Substitutions in a Nanobody Against an Effector-Associated Domain-Containing Protein

The target is an effector-associated domain-containing protein from Saprospirales: MHLFSAIRDLIERNQIDAALQSMRTLLDNSPLLQEAIHQSARWKDIQSQIRRGAVGHEDANVTKNQIRDGLLGLQEIEEQEQQPAIPGGNREDGCDVSDCGEDL

The starting nanobody, numbered sequentially along its chain, is: QVQLQESGGGLVQAGGSLRLSCAASERHFDRLSFGWFRQAPGREREFLAQISYNGGTTYYAESVKDRTTISRDNAKNTVYLEMNNLNADDTGIYFCAATYGNGGGRPSDYLYWGQGTQVTVSS

Modelled complex:
């Protein structure tokens, strides 16, 4: 999935504003959209605190890292939700769960 | 949508202990970090403890760290707060809060909040 890898690359390059915007687009129809909006608000707030000198450098980096971890987690959850579940089989045939995973 | 429900509040004797639970309705519970906060009448919410989603790393407010434990049981989708040696200043409403990824000690770090449970410490 090109969009998932593009977001991952943005996060790794510390381009968090771009990553947040892409994540909100990815999650537009997902129940996780509100969490992406929340991380955007956290990011905006910490950037404002940095501009005002209201937070030390080390404390600001802790918050930025928390937001990055949150974005990666949301992306991983959404990527899993978009993948078909294929328990027990290694064949990709559009199978329903009973064909692929019902060996129990 | 994460829904949180605190339990275990009530009347506690001074010098006693509290043990609170926070049940979460979320199948991705292992991706949530949790914080416990409390609010005394006329005061702002006060951070007590947080636990990370990855590996259960904990942080505590300095004022309570020597008598407070936060823990989680991912199999039960539940987070716990234990606090010992209670006094009257511990009276208040205790809230569980959660967010995907890690939060810290600020209420604004957390998107989801429970309704709170009252703890009253009697002398």

The structures here are computed, as is every judgment of binding drawn from them; nothing is measured.

Variant 1. What happens when the starting nanobody takes Arg31Tyr in CDR1, with Thr99Lys and Tyr100Leu in CDR3? Prediction: it binds far worse, so the start remains the running best. No reliable pose emerges. In the start, binder Tyr100 lies against target Leu32, Glu35, Leu74 and Ile77, and a smaller leucine may not span that largely hydrophobic patch. Binder Arg31 also gives up its salt bridge to target Glu76.

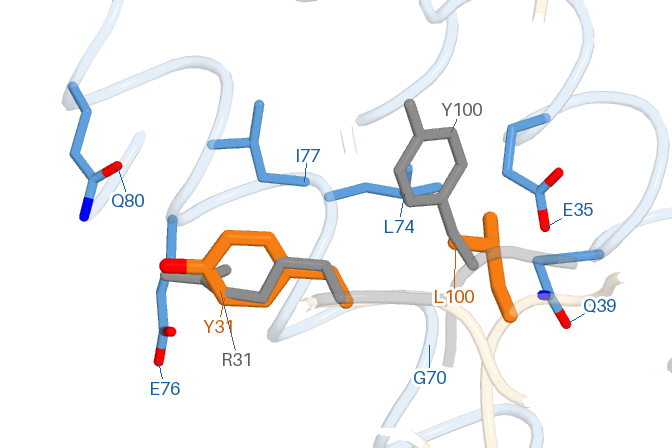
Tyr100Leu and Arg31Tyr laid onto the earlier pose near target Glu35, Leu74, Glu76 and Ile77, with old side chains gray, new ones orange and target residues blue. Here and below, any dashes link polar atoms that lie close in one sampled model; a bond that most other predictions lack is treated as absent in the text.

Variant 2. How do Thr99Ser and Leu111Arg, both in CDR3, compare with the start? Prediction: the variant ranks lower, and its placement is uncertain. Binder Thr99 only grazes the target, whereas Leu111 rests on target Gln34, Glu35 and His38. A long, charged arginine may fit poorly there, even with a glutamate nearby.

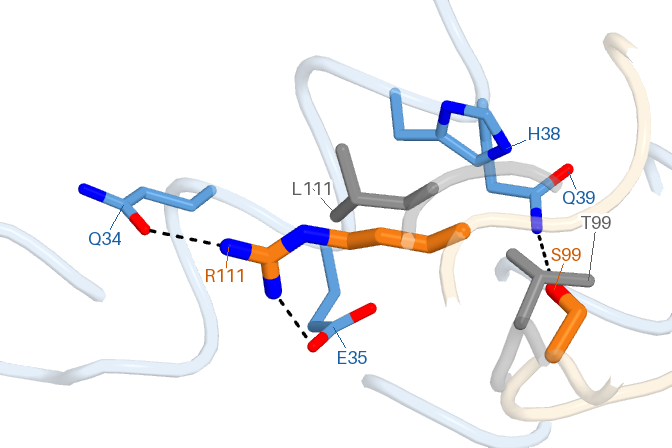
Leu111Arg and Thr99Ser beside target Gln34, Glu35, His38 and Gln39.

Variant 3. What follows from the CDR3 substitutions Tyr100Met, Ser108Tyr and Tyr112Phe? Prediction: a much weaker binder is expected, with no dependable pose. Binder positions 108 and 112 have only marginal contacts in the start, so suspicion falls on Tyr100. Methionine is hydrophobic but lacks its broad, rigid ring.

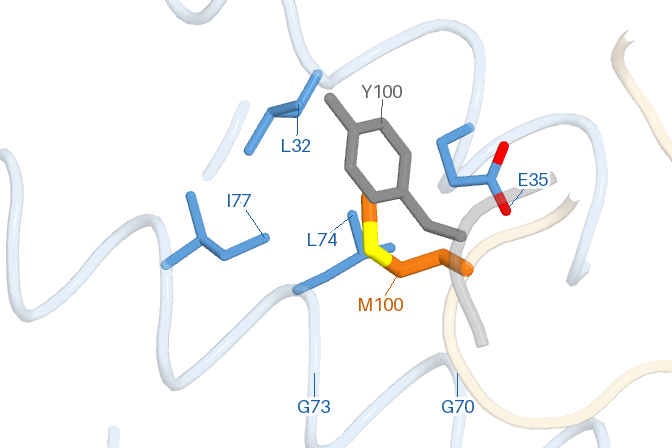
Tyr100Met among target Leu32, Glu35, Leu74 and Ile77.

Variant 4. Suppose Arg31Val is combined with Asn102Tyr and Gly104Ala in CDR3: where does it rank? Prediction: far below the start, without a settled pose. Valine cannot reproduce binder Arg31's salt bridge to target Glu76. The added bulk may also disturb the loop where the backbone of binder Asn102 hydrogen-bonds to target Arg42.

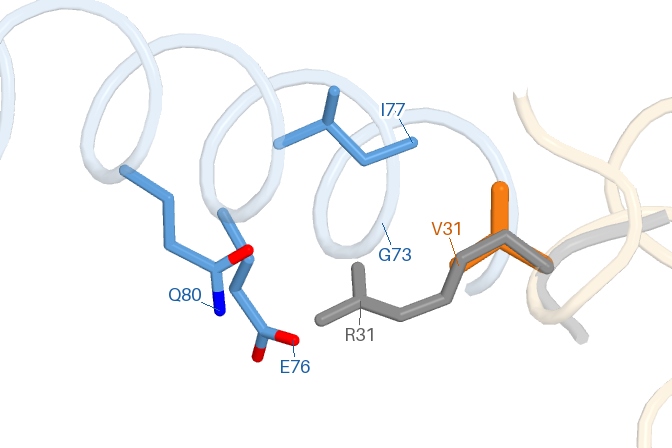
Arg31Val laid onto the earlier pose near target Gly73, Glu76, Ile77 and Gln80.

Variant 5. What do His28Tyr and Arg31Tyr in CDR1 do alongside Asn102Pro? Prediction: the nanobody binds much worse and cannot be placed with confidence. In the start, binder His28 leans on target Ile77 and hydrogen-bonds to Glu81, an arrangement a larger ring may upset. Proline restricts the backbone and removes its amide hydrogen, which could matter at a position that binds through its main chain.

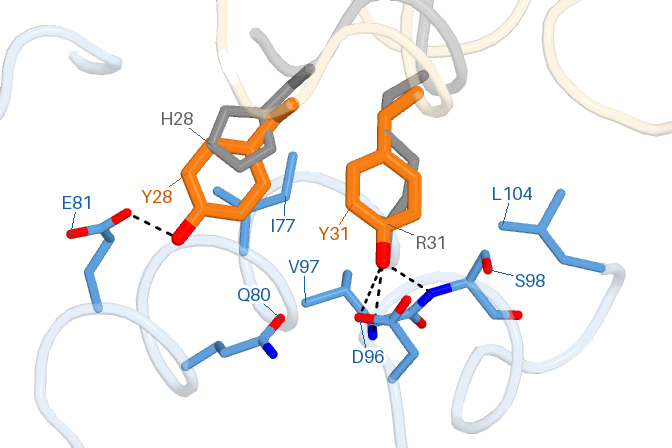
Arg31Tyr and His28Tyr with target residues including Ile77, Gln80 and Glu81.

Variant 6. How does CDR3 respond to Thr99Pro, Gly103Asp and Tyr110Ser? Prediction: this variant ranks far lower, and its pose is unresolved. The backbone of binder Gly103 hydrogen-bonds to target Gln66 in the start, while Thr99 and Tyr110 merely brush the surface. Replacing glycine and introducing proline both limit the shapes a loop can take, and may put that bond out of reach.

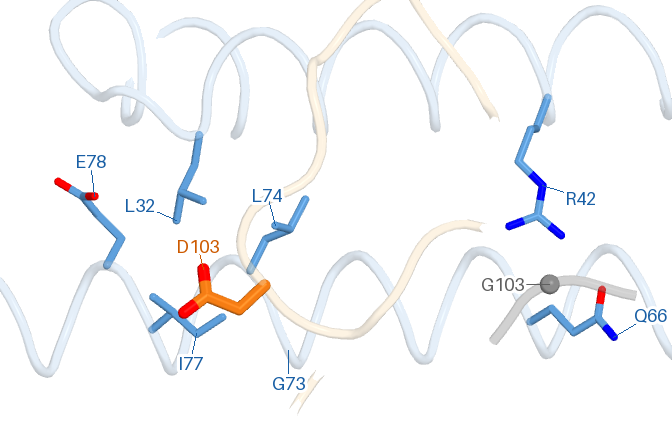
Gly103Asp laid onto the earlier pose, with target residues including Arg42 and Gln66.

Variant 7. What about Arg27Glu in CDR1 together with Leu111Val? Prediction: it is expected to be a far weaker binder, with no trustworthy pose. Binder Arg27 forms a salt bridge with target Glu81, so reversing its charge could turn attraction into repulsion. Valine also has less reach than leucine toward target Gln34, Glu35 and His38.

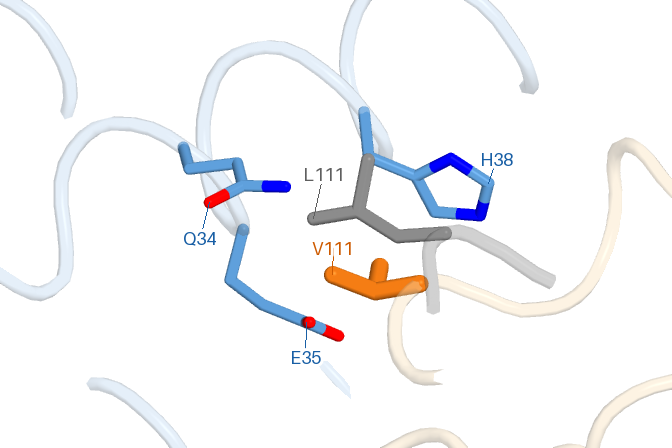
Leu111Val next to target Gln34, Glu35 and His38.

Variant 8. Where do Thr99Tyr and Arg106Gln leave the design? Prediction: far behind the start, and without a convincing pose. Neutral glutamine cannot keep the salt bridge from binder Arg106 to target Asp45. Tyrosine may also be too large for the spot beside target His38 and Gln39 that Thr99 occupies.

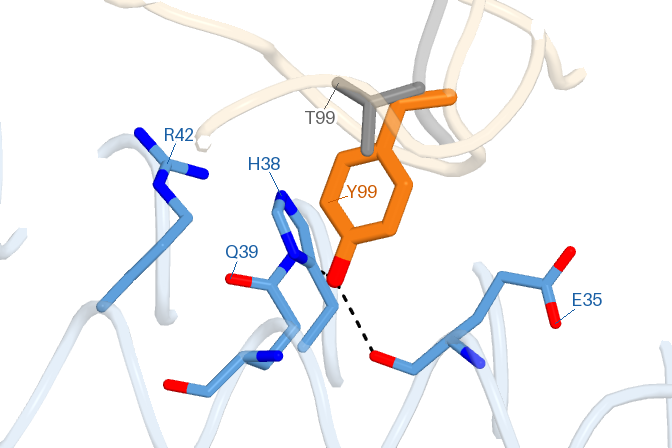
Thr99Tyr near target Glu35, His38, Gln39 and Arg42.

Variant 9. What comes of combining Arg31Tyr, Thr99Val and Asn102Gly? Prediction: the variant binds far better and becomes the running best, carrying all three forward. Binder Tyr31 trades a salt bridge for packing against target Gly73, Glu76 and Ile77, plus hydrogen bonds to Glu76 and Gln80. Gly102 keeps the backbone bond to target Arg42 and adds a main-chain pairing with Gln66, plausibly because glycine lets the loop approach closely. Val99 stays in light contact, and binder Tyr53 now rests on target Asp69. Arg31Tyr also appears in variants 1 and 5, so its value probably depends on the accompanying substitutions.

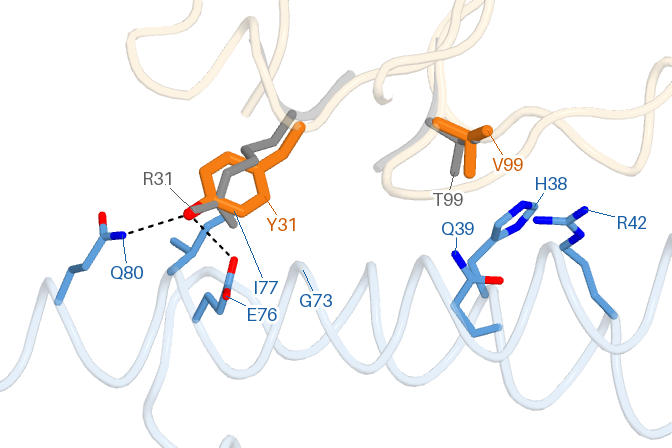
Arg31Tyr and Thr99Val with target His38, Gln39, Arg42, Gly73, Glu76, Ile77 and Gln80.

Variant 10. How does the running best fare with Tyr53Arg and Asn54Arg in CDR2, plus Val99Leu? Prediction: it ranks lower. Binder Arg53 replaces tyrosine's packing and hydrogen bond at target Asp69 with a salt bridge. Arg54 only skims target Glu76, and Leu99 keeps the same faint contacts as valine. These contacts do not clearly explain the decline.

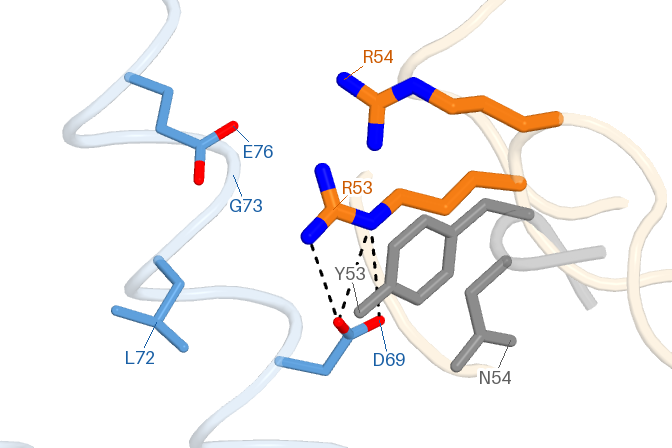
Tyr53Arg and Asn54Arg near target Asp69, Leu72, Gly73 and Glu76.

Variant 11. What is the effect of Leu32Ile in the binder's CDR1, with Gly102Asn and Leu111Ala? Prediction: a far weaker binder than the running best. Binder Asn102 touches target Gln66 and hydrogen-bonds to Asp69, but the main-chain pairing with Gln66 disappears. Ala111 retains only target His38, and binder position 32 has no steady contact either way. Binder His28 loses its bond to target Glu81, and Tyr112 its packing on Glu35. The new side-chain contacts apparently do not cover these losses.

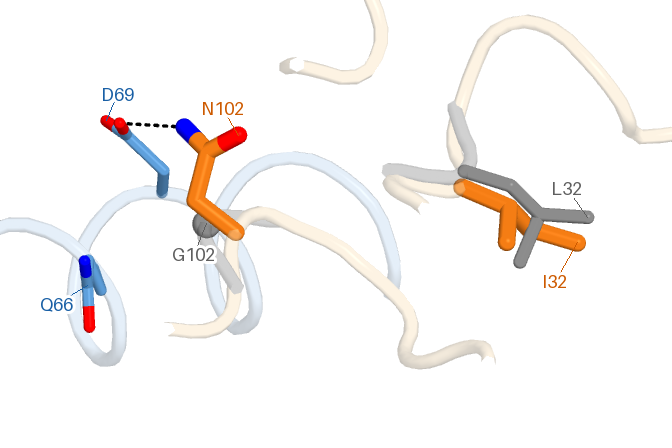
Gly102Asn and binder Leu32Ile, shown with target Gln66 and Asp69.

Variant 12. What if Tyr31Ile is joined by Gly101Ser and Asp109Tyr in CDR3? Prediction: the variant ranks much lower, with no credible pose. Isoleucine lacks the hydroxyl with which binder Tyr31 can bond to target Glu76 and Gln80. Tyrosine cannot replace the salt bridge from binder Asp109 to target Arg42. Serine may also crowd position 101, which sits close to target Gln66, Asp69 and Gly70.

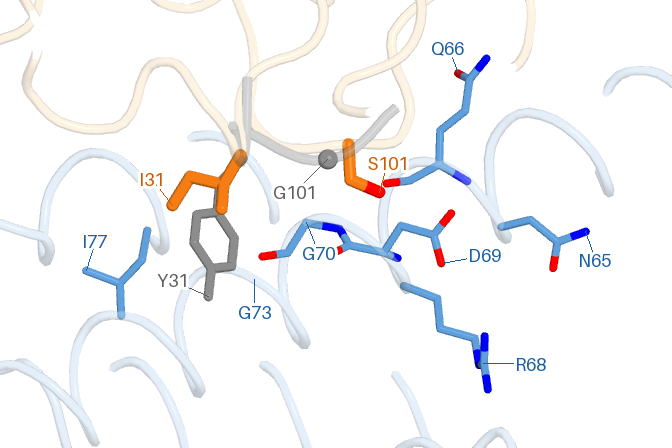
Tyr31Ile and Gly101Ser laid onto the earlier pose near target Gln66, Asp69, Gly70, Gly73 and Ile77.

Variant 13. How do Tyr31Ser, Asn54Asp and Leu111Lys measure up? Prediction: together they bind far worse than the running best. Binder Ser31 keeps a hydroxyl but only brushes target Ile77, suggesting that the ring supplies necessary reach and surface. Asp54 has no lasting contact. Lys111 lies against target Gln34 and His38 but, despite its charge, makes no salt bridge with Glu35.

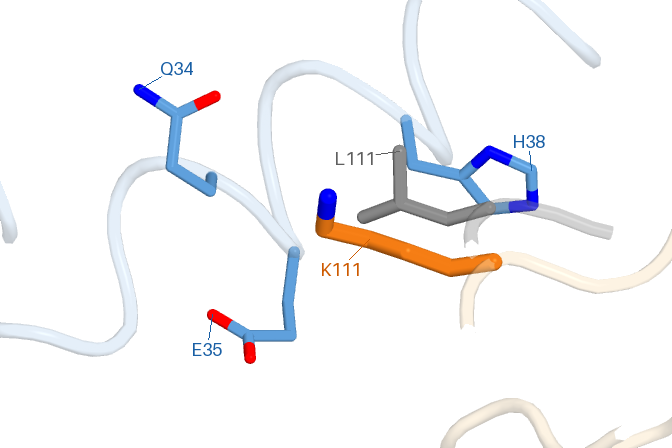
Leu111Lys beside target Gln34, Glu35 and His38.

Variant 14. What results from Thr58Pro in CDR2 paired with Leu111Ser? Prediction: the variant is expected to be a stronger binder, and both substitutions enter the running best. Binder Ser111 still rests on target His38 and now hydrogen-bonds to it and to Glu35, so a small hydroxyl seems to suit this polar patch. Pro58 has no steady target contact, though it could act indirectly. Binder Tyr100 gains packing on target Leu32 and a backbone bond to Glu35, while Arg106 swaps its salt bridge with target Asp45 for a hydrogen bond to Thr63. Bonds from binder Gly103 to target Gln66 and binder Tyr112 to target Glu35 drop out.

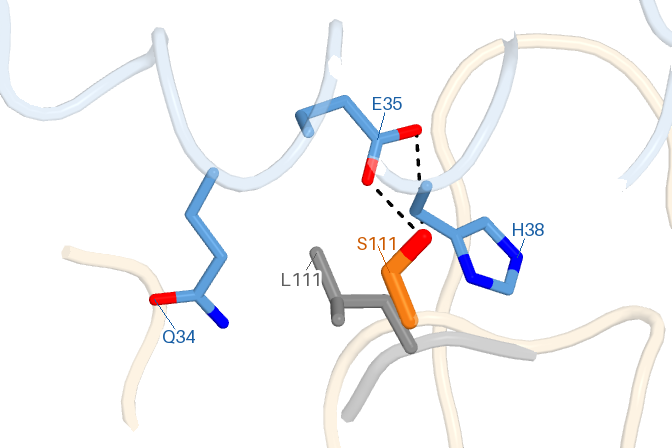
Leu111Ser beside target Gln34, Glu35 and His38.

Variant 15. What do Tyr100Val, Gly101Pro and Gly103Arg do in the middle of CDR3? Prediction: the design falls far down the ranking, and its pose is indeterminate. Valine is probably too short to cover target Leu32, Leu74 and Ile77 as binder Tyr100 does. Losing two glycines may also stiffen the stretch that runs along target Gln66.

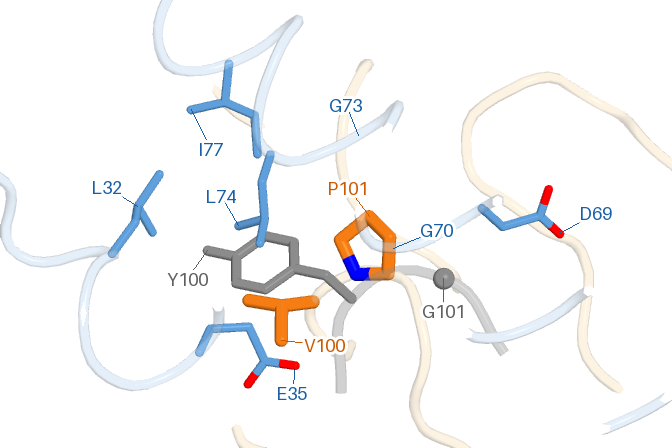
Tyr100Val and Gly101Pro with target Leu32, Glu35, Asp69, Gly70, Leu74 and Ile77.

Variant 16. How does the combination of Tyr53Arg, Gly104Ser and Tyr112Ile compare? Prediction: it binds better, and the running best adopts all three. Binder Arg53 makes a salt bridge with target Asp69, Ser104 turns a glancing contact with target Gln66 into a hydrogen bond, and Ile112 preserves the packing on target Glu35. The gain comes despite binder Arg106 nearing the like-charged target Arg42, and despite lost bonds from binder His28, Tyr100 and Ser111 to target Glu81, Glu35 and His38, respectively. Variant 10 has the same salt bridge, so that alone does not ensure improvement.

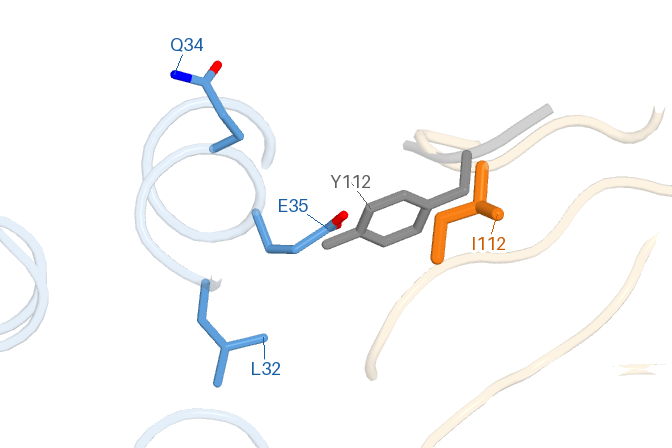
Tyr112Ile near target Leu32, Gln34 and Glu35.

Variant 17. What changes with Gly102Leu and Ser108Arg? Prediction: the variant ranks below the running best. Binder Arg108 gains a salt bridge to target Asp45, and Leu102 settles against target Gln66 and Asp69. However, position 102 loses its backbone bonds to target Arg42 and Gln66, and binder Ser104 also lets go of Gln66. That hydrogen-bond network seems worth more than the new contacts.

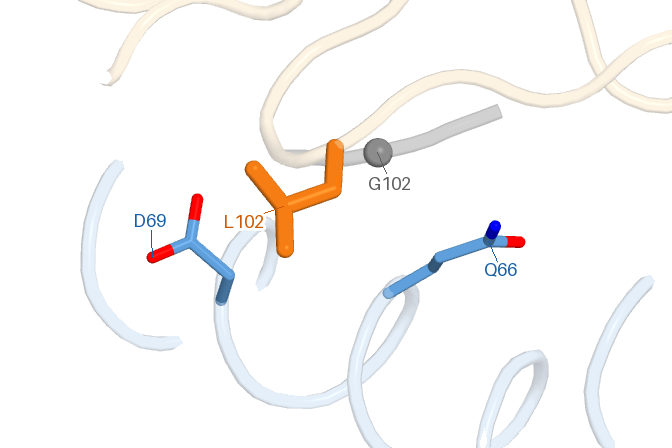
Gly102Leu beside target Gln66 and Asp69.

Variant 18. How do Tyr31Phe, Val99Phe and Gly102Asp fare together? Prediction: they make a much weaker binder than the running best. Binder Phe31 packs as tyrosine does but cannot hydrogen-bond to target Glu76, and Phe99 makes only slight contact. Asp102 exchanges its backbone bonds to target Arg42 and Gln66 for one to Asp69, placing two acidic residues close together. Binder Ser104 now bonds to target Gln66 through backbone, and Arg106 moves from target Thr63 and Arg42 back to Asp45, suggesting a shifted loop.

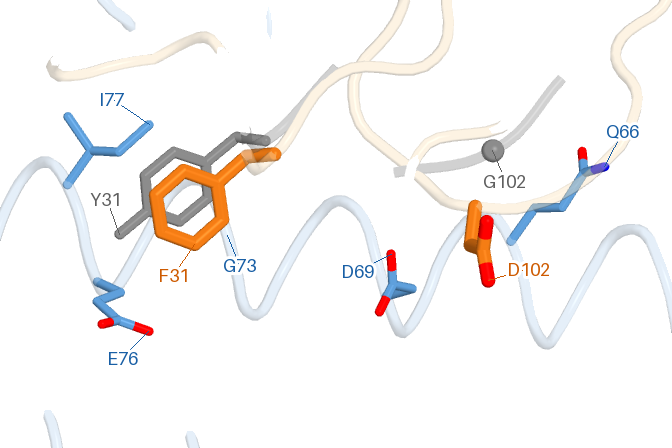
Tyr31Phe and Gly102Asp with target Gln66, Asp69, Gly73, Glu76 and Ile77.

The best design overall is variant 16, which has a confidently modelled interface and is predicted to bind far better than the start. It carries Arg31Tyr, Tyr53Arg, Thr58Pro, Thr99Val, Asn102Gly, Gly104Ser, Leu111Ser and Tyr112Ile.

Its sequence is: QVQLQESGGGLVQAGGSLRLSCAASERHFDYLSFGWFRQAPGREREFLAQISRNGGTPYYAESVKDRTTISRDNAKNTVYLEMNNLNADDTGIYFCAAVYGGGSGRPSDYSIWGQGTQVTVSS

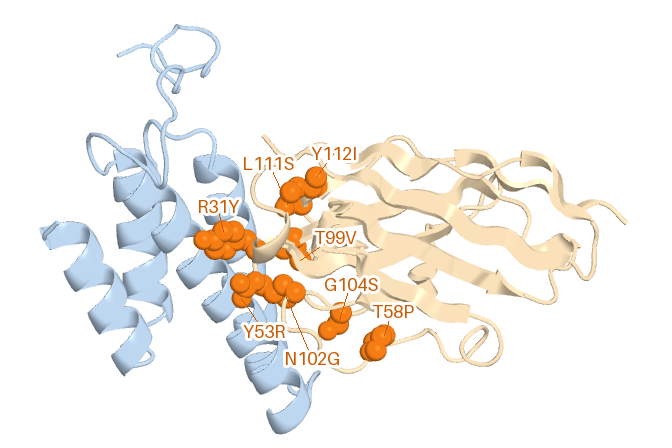
The whole final complex, with the target pale blue, the binder pale orange and side chains that differ from the start as orange spheres.

What does this target want from a binder? Every variant changes several residues, so these preferences are inferences. The predictions favor two tyrosines against the target's helices: binder Tyr100 over target Leu32, Glu35, Leu74 and Ile77, and binder Tyr31 over target Gly73, Glu76 and Ile77, with a hydrogen bond to Glu76. Binder His28 adds packing on target Ile77.

They also favor glycines at binder positions 101 to 103, where the backbone of 102 and 103 meets target Arg42 and Gln66, followed by Ser104 bonding to Gln66. Charges pair binder Asp109 with target Arg42 and binder Arg53 with target Asp69, while binder Arg106 hydrogen-bonds to target Thr63. Around target Glu35 and His38, the favored binder residues are a compact valine at 99, a small, polar serine at 111 and an isoleucine at 112.

The predictions argue against non-aromatic residues at binder position 100, losing the ring or hydroxyl of Tyr31, any side chain at 102, bulk at 99, long basic residues at 111 and proline in CDR3. An added salt bridge is not reason enough to keep a substitution, especially if the loop's backbone bonds are lost along the way.